The target is the transferrin-binding protein-like solute binding protein from an unclassified Mesorhizobium.

Target sequence: MTATVDGKPWAASFAQGTTLDVGGKPVLNLSGTQQGSPTMTFNAMLALKKPGDYVGAYQFGGGFPGNAGNFNILDSGAMVGHVRFKTGEVVIDKYDAATNTVSGHFSASGKDDDGKESVVKDGAFSGILVGPQ

Starting binder, a nanobody numbered sequentially along its chain: QVQLVESGGGLVQPGGSLRLSCAASGITFVILQMGWYRQAPGKQRELVARSFNAGNTDYADSVKGRFTISRDNDKSTVYLQMNSLKPEDTAVYYCNIYVFDIEDDDFRESWGQGTQVTVSS

Predicted complex (target, then binder):
């Protein structure tokens, strides 16, 4: 999982899709974390139409039971950056049933805690394993 | 809304063991990450161990091979097994979780009150 975050390259050290039941609704939590100092994590909660139905476009900016996402930055365990996405989407282009993986792309924007616009561009993921928590 | 209850701290001799527990409660959240941090007097809070939703783990170098983080997702509980304890492990240990709060429709971080671990010389 890779992206450009506020003009800087970001690449997850690991990424996963976790299938969940949230308030009776099937959800995919798609996440990627770049481990380091700082630690930088992309999170998305994607509202599925039904369990196992991954392919599609998931637009941010709706409330539950819609889609949600954020990007956070942790330094020595303290949250030093946080952006809740207001616009953008995750697009799951492909589900591979043989490997139980998803591939696609994303982009997003929102305001940080200081009210500054933060932008995630050129998000891409390939072969991300999906499964129960 | 999210409540964290830590337990398992105490006084122990060097070389001893303790197991910390942190139970999260609240019926309107989804736990994404759980972890343990510690703060010794006069020092900054530091990461000890962190468990991601993917099952991947992250450890401070000073505790690798001695401490083990684990999760019980059915109980919304994270554990820290601490073996071969040293006086330098003396600190307040804080549980930390990263959640999606269904009622607020947002991601948030939450901290426990802390539990004291004292390793006597």
């Amino acid at each position: 999982m890779t992206a450009t975050v506020d003009g800087k390259p970001w690449a997850a050290s690991f990424a996963q899709g976790t299938t969940l039941d949230v308030g009776g609704k099937p959800v995919l939590n798609l996440s990627g974390t770049q481990q380091g100092s700082p630690t930088m994590t992309f999170n998305a909660m994607l509202a599925l139409k039904k369990p196992g139905d991954y392919v599609g476009a998931y637009q941010f900016g709706g409330g539950f039971p819609g889609n949600a996402g954020n990007f956070n930055i942790l330094d020595s365990g303290a949250m030093v950056g946080h952006v809740r996405f207001k616009t953008g989407e995750v697009v799951i282009d492909k589900y591979d049933a043989a490997t139980n993986t998803v591939s696609g792309h994303f982009s997003a924007s929102g305001k940080d805690d200081d009210g500054k616009e933060s932008v995630v561009k050129d998000g891409a993921f390939s072969g991300i394993l999906v499964g129960p928590q | 809304q999210v409540q964290l209850v830590e337990s398992g701290g105490g006084l122990v001799q060097p070389g001893g063991s303790l197991r910390l527990s942190c139970a999260a409660s609240g019926i309107t959240f989804v736990i994404l990450q759980m972890g343990w941090y510690r703060q010794a007097p006069g020092k900054q809070r530091e990461l000890v161990a962190r468990s991601f939703n993917a099952g991947n783990t992250d450890y401070a170098d000073s505790v690798k091979g001695r401490f083990t983080i684990s999760r019980d997702n059915d109980k919304s509980t994270v554990y820290l097994q601490m073996n071969s304890l040293k006086p330098e492990d003396t600190a307040v240990y804080y549980c930390n979780i990263y959640v999606f709060d269904i009622e607020d429709d947002d991601f948030r971080e939450s901290w426990g009150q802390g539990t004291q671990v004292t390793v006597s010389s």

Every structure here, and every verdict on binding, comes out of a computer model; nothing has been measured at the bench.

### Round 1: V30L/F107A

For V30L/F107A, which way does binding to the target move?

Upward: predicted binding improves by a large margin, and the pair becomes the incumbent. In the first binding loop (CDR1), V30 packs against the target's V22; L30 reaches T18, L20, N29 and Q133 instead. In CDR3, F107 packs on N43, M45, A68, G69 and N70, while A107 makes only light contact. Leucine's larger greasy side chain may explain part of the gain, but the two changes come together. Why losing the phenylalanine costs so little isn't clear from the contacts.

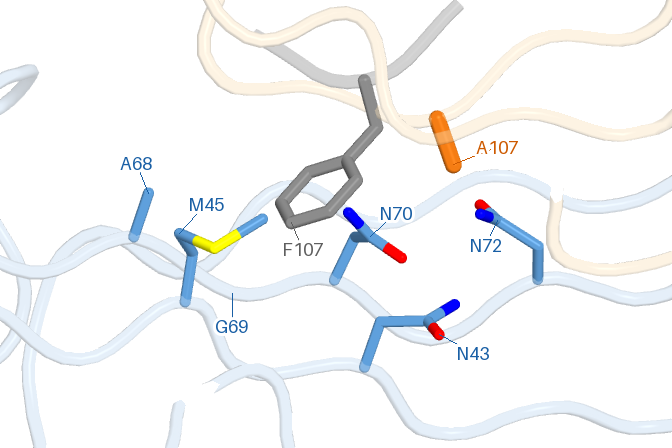
Close-up of F107A, with the old side chain in gray, the new one in orange, and target residues N43, M45, A68, G69, N70 and N72 in blue. In every panel, a dashed line is a polar contact in that particular model; the text follows the consensus of the predictions, so the two can differ.

### Round 2: A54M/D106E

What's A54M/D106E likely to do to binding?

Likely diminish it, and severely; the incumbent stays. In CDR2, A54 packs on the target's F14 and Q16, and M54 keeps only Q16, along with its backbone hydrogen bond there. In CDR3, D106 hydrogen-bonds to N70 and H82. E106 keeps the H82 bond and gains a salt bridge with R84, but loses N70. Both new side chains are longer, so poor fit is a plausible cause, though the round can't say at which position.

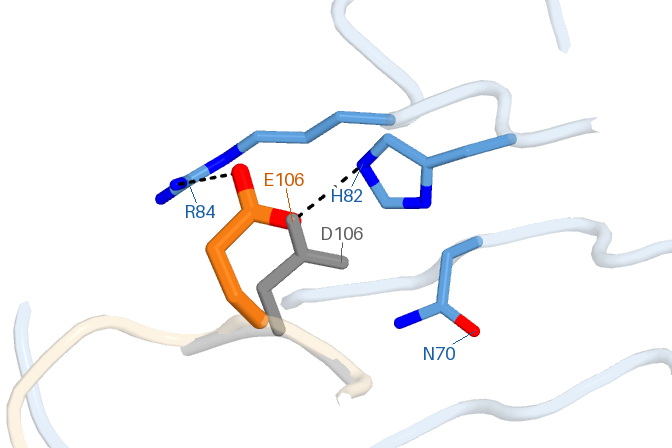
Close-up of D106E beside target residues N70, H82 and R84.

### Round 3: F52P/Y98F/D105E

How would you characterise the binding of F52P/Y98F/D105E?

Badly impaired, by the model's estimate, so the incumbent stays. F52 in CDR2 packs on F14, T33 and Q35; P52 keeps F14 alone, perhaps because proline is smaller and has no aromatic ring. In CDR3, Y98 gives up hydrogen bonds to T41, N43 and N72 on becoming phenylalanine, and E105 loses D105's packing on A68. The whole predicted placement shifts too, so the damage can't be pinned on one change.

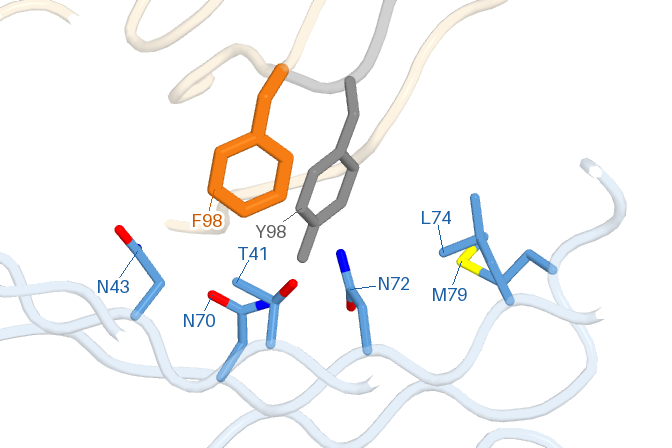
Close-up of Y98F beside target residues T41, N43, N70, N72, L74 and M79.

### Round 4: Y98F/E109G

What does Y98F/E109G do to the binder's affinity for the target?

It raises it, according to the prediction, and the pair becomes the incumbent. F98 loses the tyrosine's hydrogen bonds to T41, N43 and N72 but still packs on N72, L74 and M79. Also in CDR3, E109 packs on A78 and M79 and hydrogen-bonds to M79's backbone; G109 only brushes M79. F98 may do well because a greasy ring suits L74 and M79. Still, the contacts lost outnumber those gained, so they don't really account for the improvement.

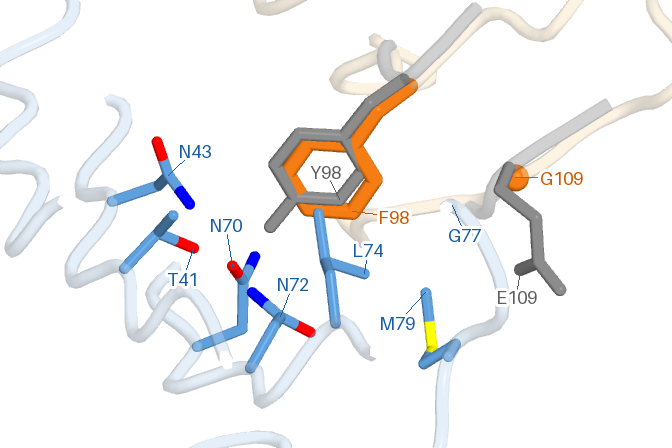
Close-up of Y98F and E109G beside target residues T41, N43, N70, N72, L74, G77 and M79.

### Round 5: L32Y/A107S

For L32Y/A107S, which way does binding move?

Downward, and far: predicted binding deteriorates and the incumbent stays. Yet both changes add contacts. In CDR1, L32 lies lightly against N29 and N43, while Y32 hydrogen-bonds to N43 and N72. In CDR3, S107 hydrogen-bonds to N70 and N72, where A107 only touches. Meanwhile N53 loses its hydrogen bond to T18, and A54 its packing on Q16. Polar groups must shed water to bind, which may cancel what the new bonds offer.

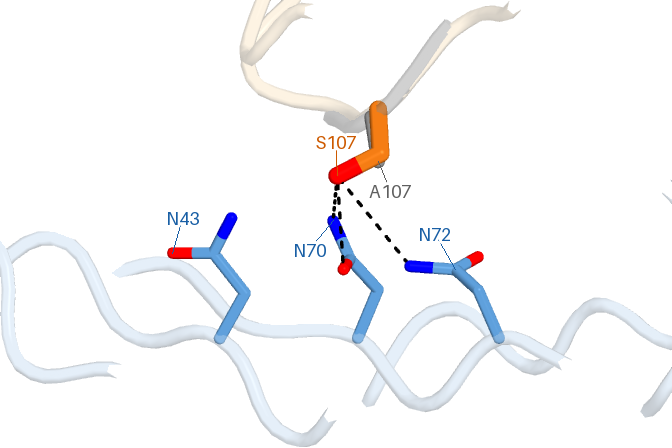
Close-up of A107S beside target residues N43, N70 and N72.

### Round 6: R50V/N56L

What's R50V/N56L likely to do to binding?

Likely diminish it, so the incumbent stays. Both positions are in CDR2. R50 hydrogen-bonds to T39 and to the backbone of G36, in a target loop; V50 has no steady contact at all. L56 packs on F14 just as N56 does. The natural suspect is R50V, since valine's side chain can't form hydrogen bonds, but this round alone doesn't prove it.

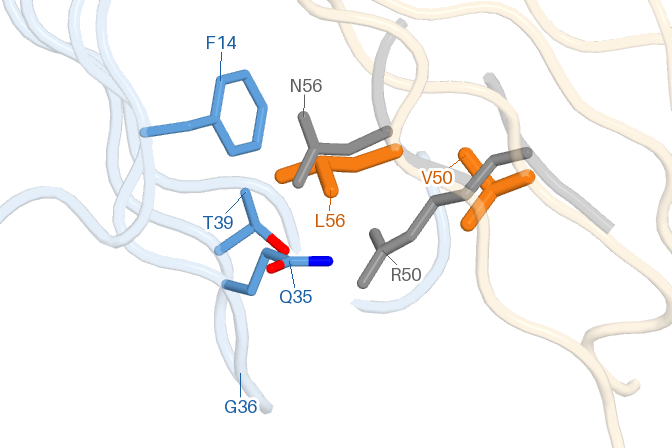
Close-up of R50V and N56L beside target residues F14, Q35, G36 and T39.

### Round 7: R50H/N53T

How would you characterise the binding of R50H/N53T?

Impaired, on the model's reckoning; the incumbent stays. H50 loses the same bonds to T39 and G36 that V50 loses, perhaps because histidine is shorter than arginine. Nearby in CDR2, N53 hydrogen-bonds to T18 and, through its backbone, to Q16. T53 is left with light touches on F14, Q16 and S31. Both positions lose their anchors, so the blame can't be divided.

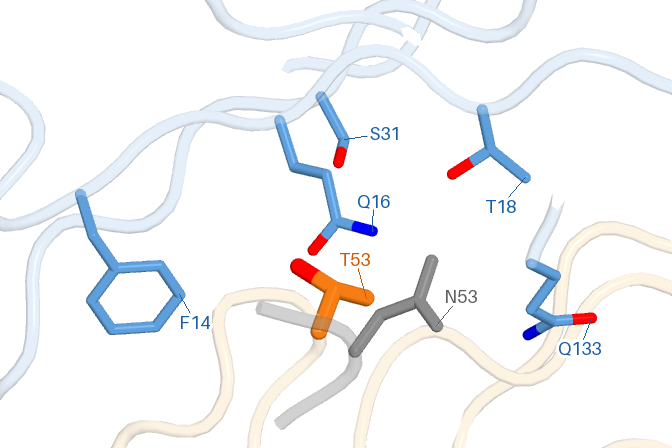
Close-up of N53T beside target residues F14, Q16, T18, S31 and Q133.

### Round 8: Q33I/I102F/R108K

What does Q33I/I102F/R108K do to the binder's affinity for the target?

Nothing meaningful: predicted affinity holds steady, and the incumbent stays. In CDR3, I102 packs on V22 and F64, while F102 packs on L20, V22 and M45. One greasy side chain replaces another, which may be why little changes. In CDR1, position 33 lies lightly against L74 either way. K108 keeps arginine's positive charge and its faint contact with M79.

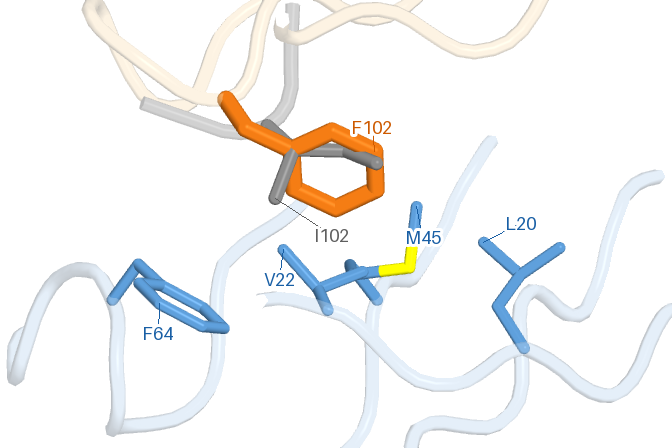
Close-up of I102F beside target residues L20, V22, M45 and F64.

### Round 9: I31P/Q33I/D105G

For I31P/Q33I/D105G, which way does binding move?

Upward: predicted binding improves, and the trio becomes the incumbent. D105 in CDR3 packs on A68; G105 touches A68, G69, N70 and R84 only lightly. Next door, D104 gains a salt bridge with R84, and that attraction between opposite charges may help. In CDR1, P31 grazes Q133 as I31 does, and I33 adds faint contact with T39 and T41. No single change can claim the gain.

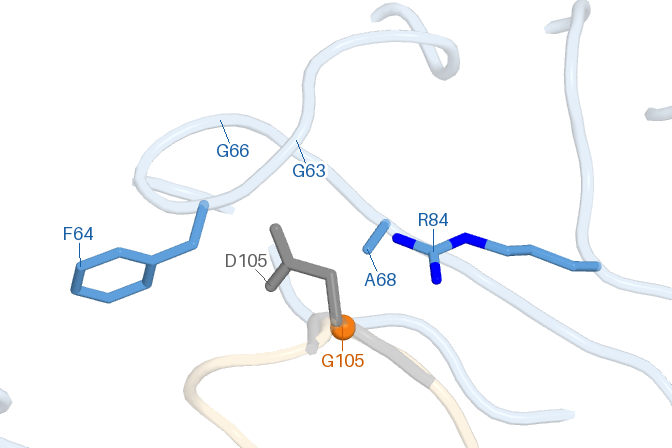
Close-up of D105G beside target residues G63, F64, G66, A68 and R84.

### Round 10: L32K/N56L

What's L32K/N56L likely to do to binding?

Likely nothing, so the incumbent stays. K32 gains hydrogen bonds to N29 and S31, and L56 again keeps the packing on F14. Elsewhere, D104 loses its salt bridge with R84 and L30 its packing on L20, while I102 picks up L20. Gains and losses may simply balance. With N56L harmless in this pairing, suspicion over its earlier failure leans further towards R50V.

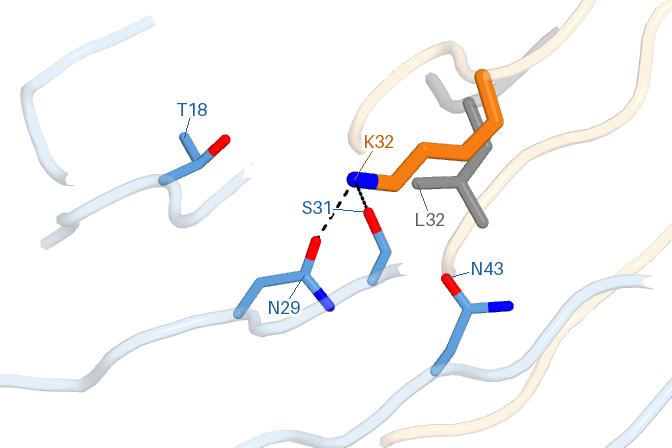
Close-up of L32K beside target residues T18, N29, S31 and N43.

### Round 11: I33T/F98T

How would you characterise the binding of I33T/F98T?

Impaired, in the model's view; the incumbent stays. F98 packs on T41, N72, L74 and M79, and T98 keeps only L74. Threonine is smaller and more polar, a likely handicap on this partly greasy patch. I33 swaps light contact with T39, T41 and L74 for L74 alone, so it may share the blame.

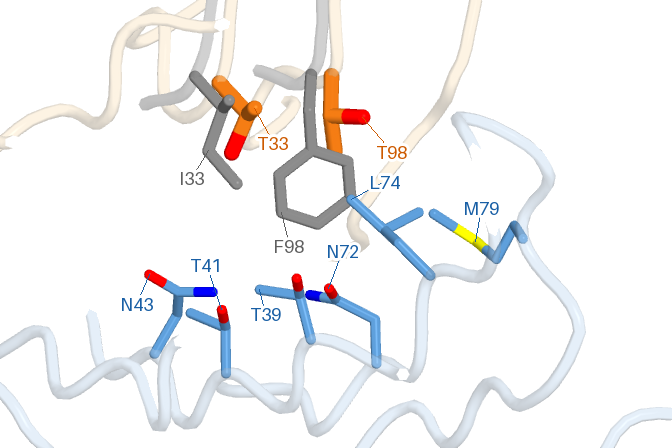
Close-up of I33T and F98T beside target residues T39, T41, N43, N72, L74 and M79.

### Round 12: L30I/G105Y

What does L30I/G105Y do to the binder's affinity for the target?

Nothing meaningful, the prediction says, and the incumbent stays. I30 still packs on L20 and N29 but drops T18 and Q133. Y105 packs on M45 and A68, where glycine only touches. The salt bridge with R84 passes from D104 to D106. Isoleucine is about as greasy and bulky as leucine, which may be why position 30 tolerates it.

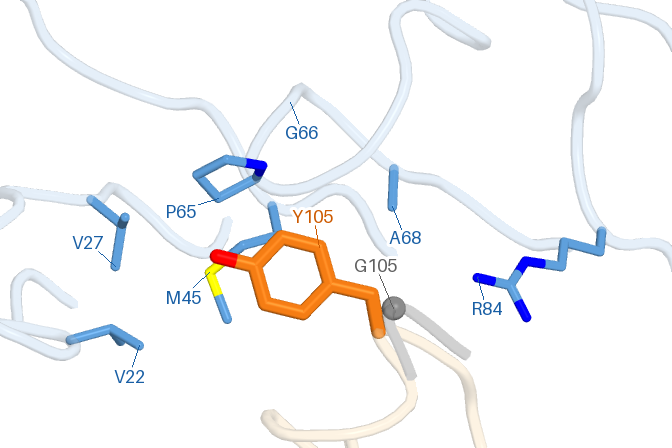
Close-up of G105Y beside target residues V22, V27, M45, P65, G66, A68 and R84.

### Round 13: F100N/I102L

For F100N/I102L, which way does binding move?

Neither way: there is no directional change in predicted binding, and the incumbent stays. In CDR3, F100 packs on N43, M45 and A68. N100 keeps M45 and adds hydrogen bonds to N29 and N70, so polar contacts may stand in for greasy ones. L102 trades V22 for L20 and M45, remaining on the greasy patch.

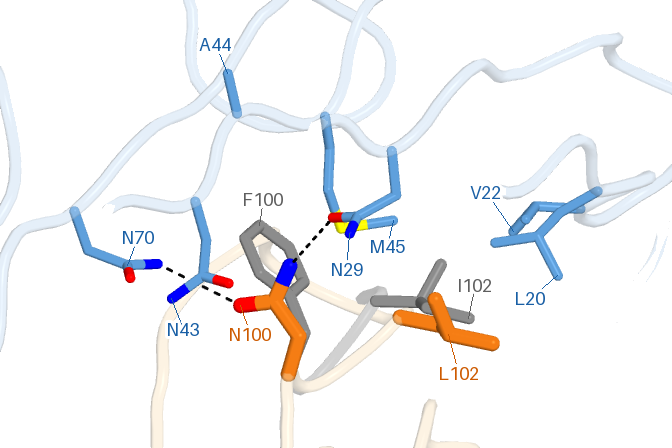
Close-up of F100N and I102L beside target residues L20, V22, N29, N43, A44, M45 and N70.

### Round 14: D104E/D106N

What's D104E/D106N likely to do to binding?

Likely nothing; the incumbent stays. E104 loses the salt bridge with R84 but keeps its backbone hydrogen bond there. N106 keeps the hydrogen bond to H82 and the packing on R84. Asparagine is close to aspartate in size, so it may fit the same space without the charge.

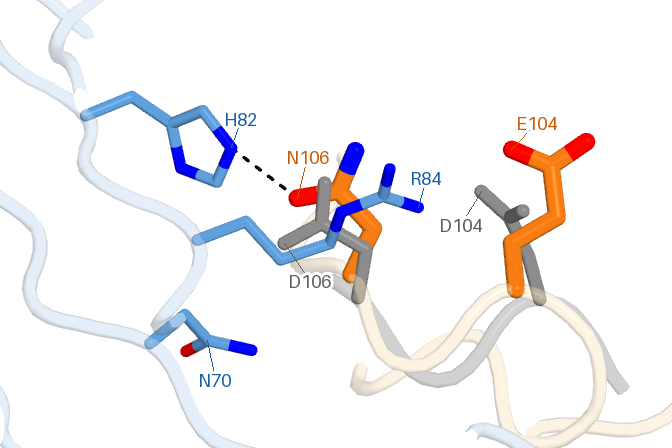
Close-up of D104E and D106N beside target residues N70, H82 and R84.

### Round 15: I33H/D106Y

How would you characterise the binding of I33H/D106Y?

Impaired, as modelled, so the incumbent stays. Y106 still packs on H82 and R84 but loses the hydrogen bond to H82. H33 touches only L74. Farther off, N96 loses its packing on G77 and its hydrogen bond to that residue's backbone. Tyrosine's bulk may be the trouble at 106, but I33H is not cleared.

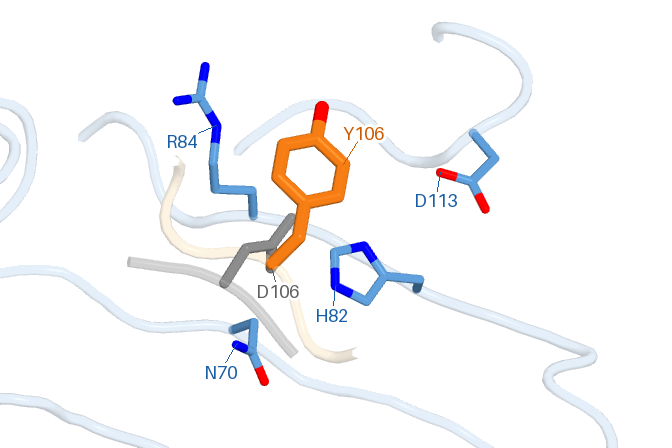
Close-up of D106Y beside target residues N70, H82, R84 and D113.

### Round 16: P31L/D58N

What does P31L/D58N do to the binder's affinity for the target?

It lowers it, by the model's estimate, and the incumbent stays. The contacts don't say why. L31 grazes Q133 as P31 does, and in CDR2 N58 grazes Q35 as D58 does. Neither change can be singled out.

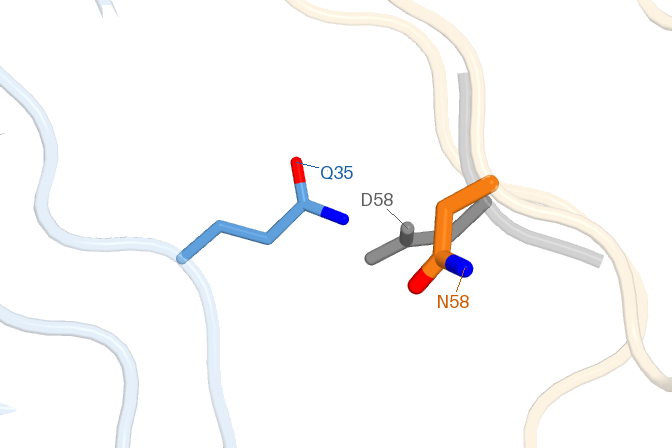
Close-up of D58N beside target residue Q35.

### Round 17: L30V/I33H/A107F

For L30V/I33H/A107F, which way does binding move?

Downward, and far: predicted binding deteriorates and the incumbent stays. V30 packs only on Q133, losing T18, L20 and N29, as its smaller size might suggest. F107 gains packing on N43, M45 and N70, yet F100 loses N43 and N96 loses G77. I33H is here again, so three suspects remain.

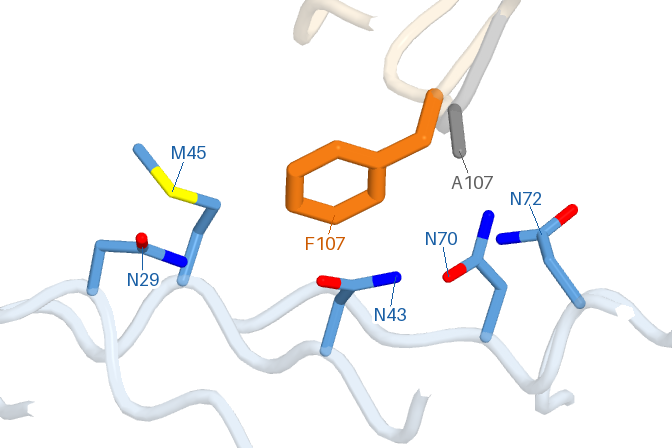
Close-up of A107F beside target residues N29, N43, M45, N70 and N72.

### Round 18: L32H/T57K/F98L

What's L32H/T57K/F98L likely to do to binding?

Likely nothing, so the incumbent stays. L98 packs only on L74, but it is still greasy, which may be why it holds up. H32 hydrogen-bonds to T33, and K57 in CDR2 brushes Q35 as T57 does. D104 loses its salt bridge with R84.

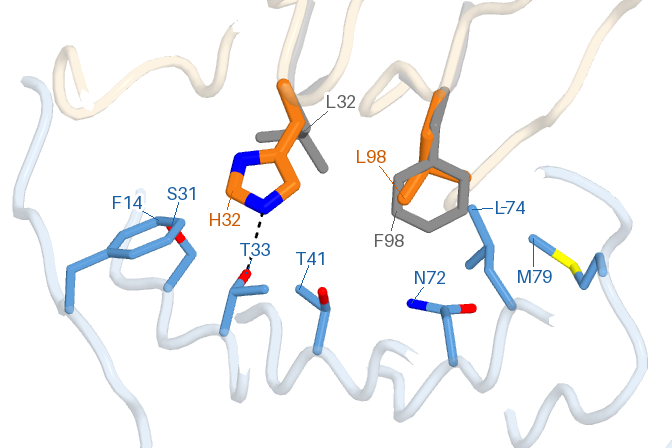
Close-up of F98L and L32H beside target residues F14, S31, T33, T41, N72, L74 and M79.

### The overall best

Which design finishes as the incumbent?

The one from round 9, carrying V30L, I31P, Q33I, Y98F, D105G, F107A and E109G. Its predicted binding is far better than the start's.

Final binder: QVQLVESGGGLVQPGGSLRLSCAASGITFLPLIMGWYRQAPGKQRELVARSFNAGNTDYADSVKGRFTISRDNDKSTVYLQMNSLKPEDTAVYYCNIFVFDIEDGDARGSWGQGTQVTVSS

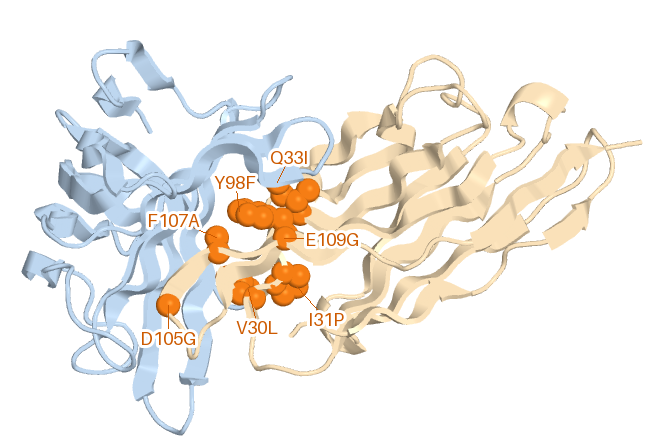
The whole final complex, target in pale blue and binder in pale orange, with side chains that differ from the start shown as orange spheres.

### What this target wants

So what should a binder bring to this surface?

The predictions favor greasy side chains at 30 and 98. Leucine or isoleucine serves at 30, and phenylalanine or leucine at 98; valine and threonine, respectively, appear in losing rounds. Position 102 accepts isoleucine, leucine or phenylalanine.

In CDR2, they favor keeping R50 for its hydrogen bonds to T39 and G36, since both replacements lose them and both rounds fail. F52, N53 and A54 also look worth keeping, though each was changed only once, and in company.

At 106, a short aspartate or asparagine holds, while glutamate and tyrosine sit in losing rounds. Alanine looks best at 107, where serine and phenylalanine both accompany large losses. Isoleucine at 33 and proline at 31 are safer than the alternatives tried, with the same caution about shared blame.

What is best avoided is chasing contacts for their own sake. Several losing rounds add hydrogen bonds or packing, and the salt bridge with R84 can vanish without predicted harm.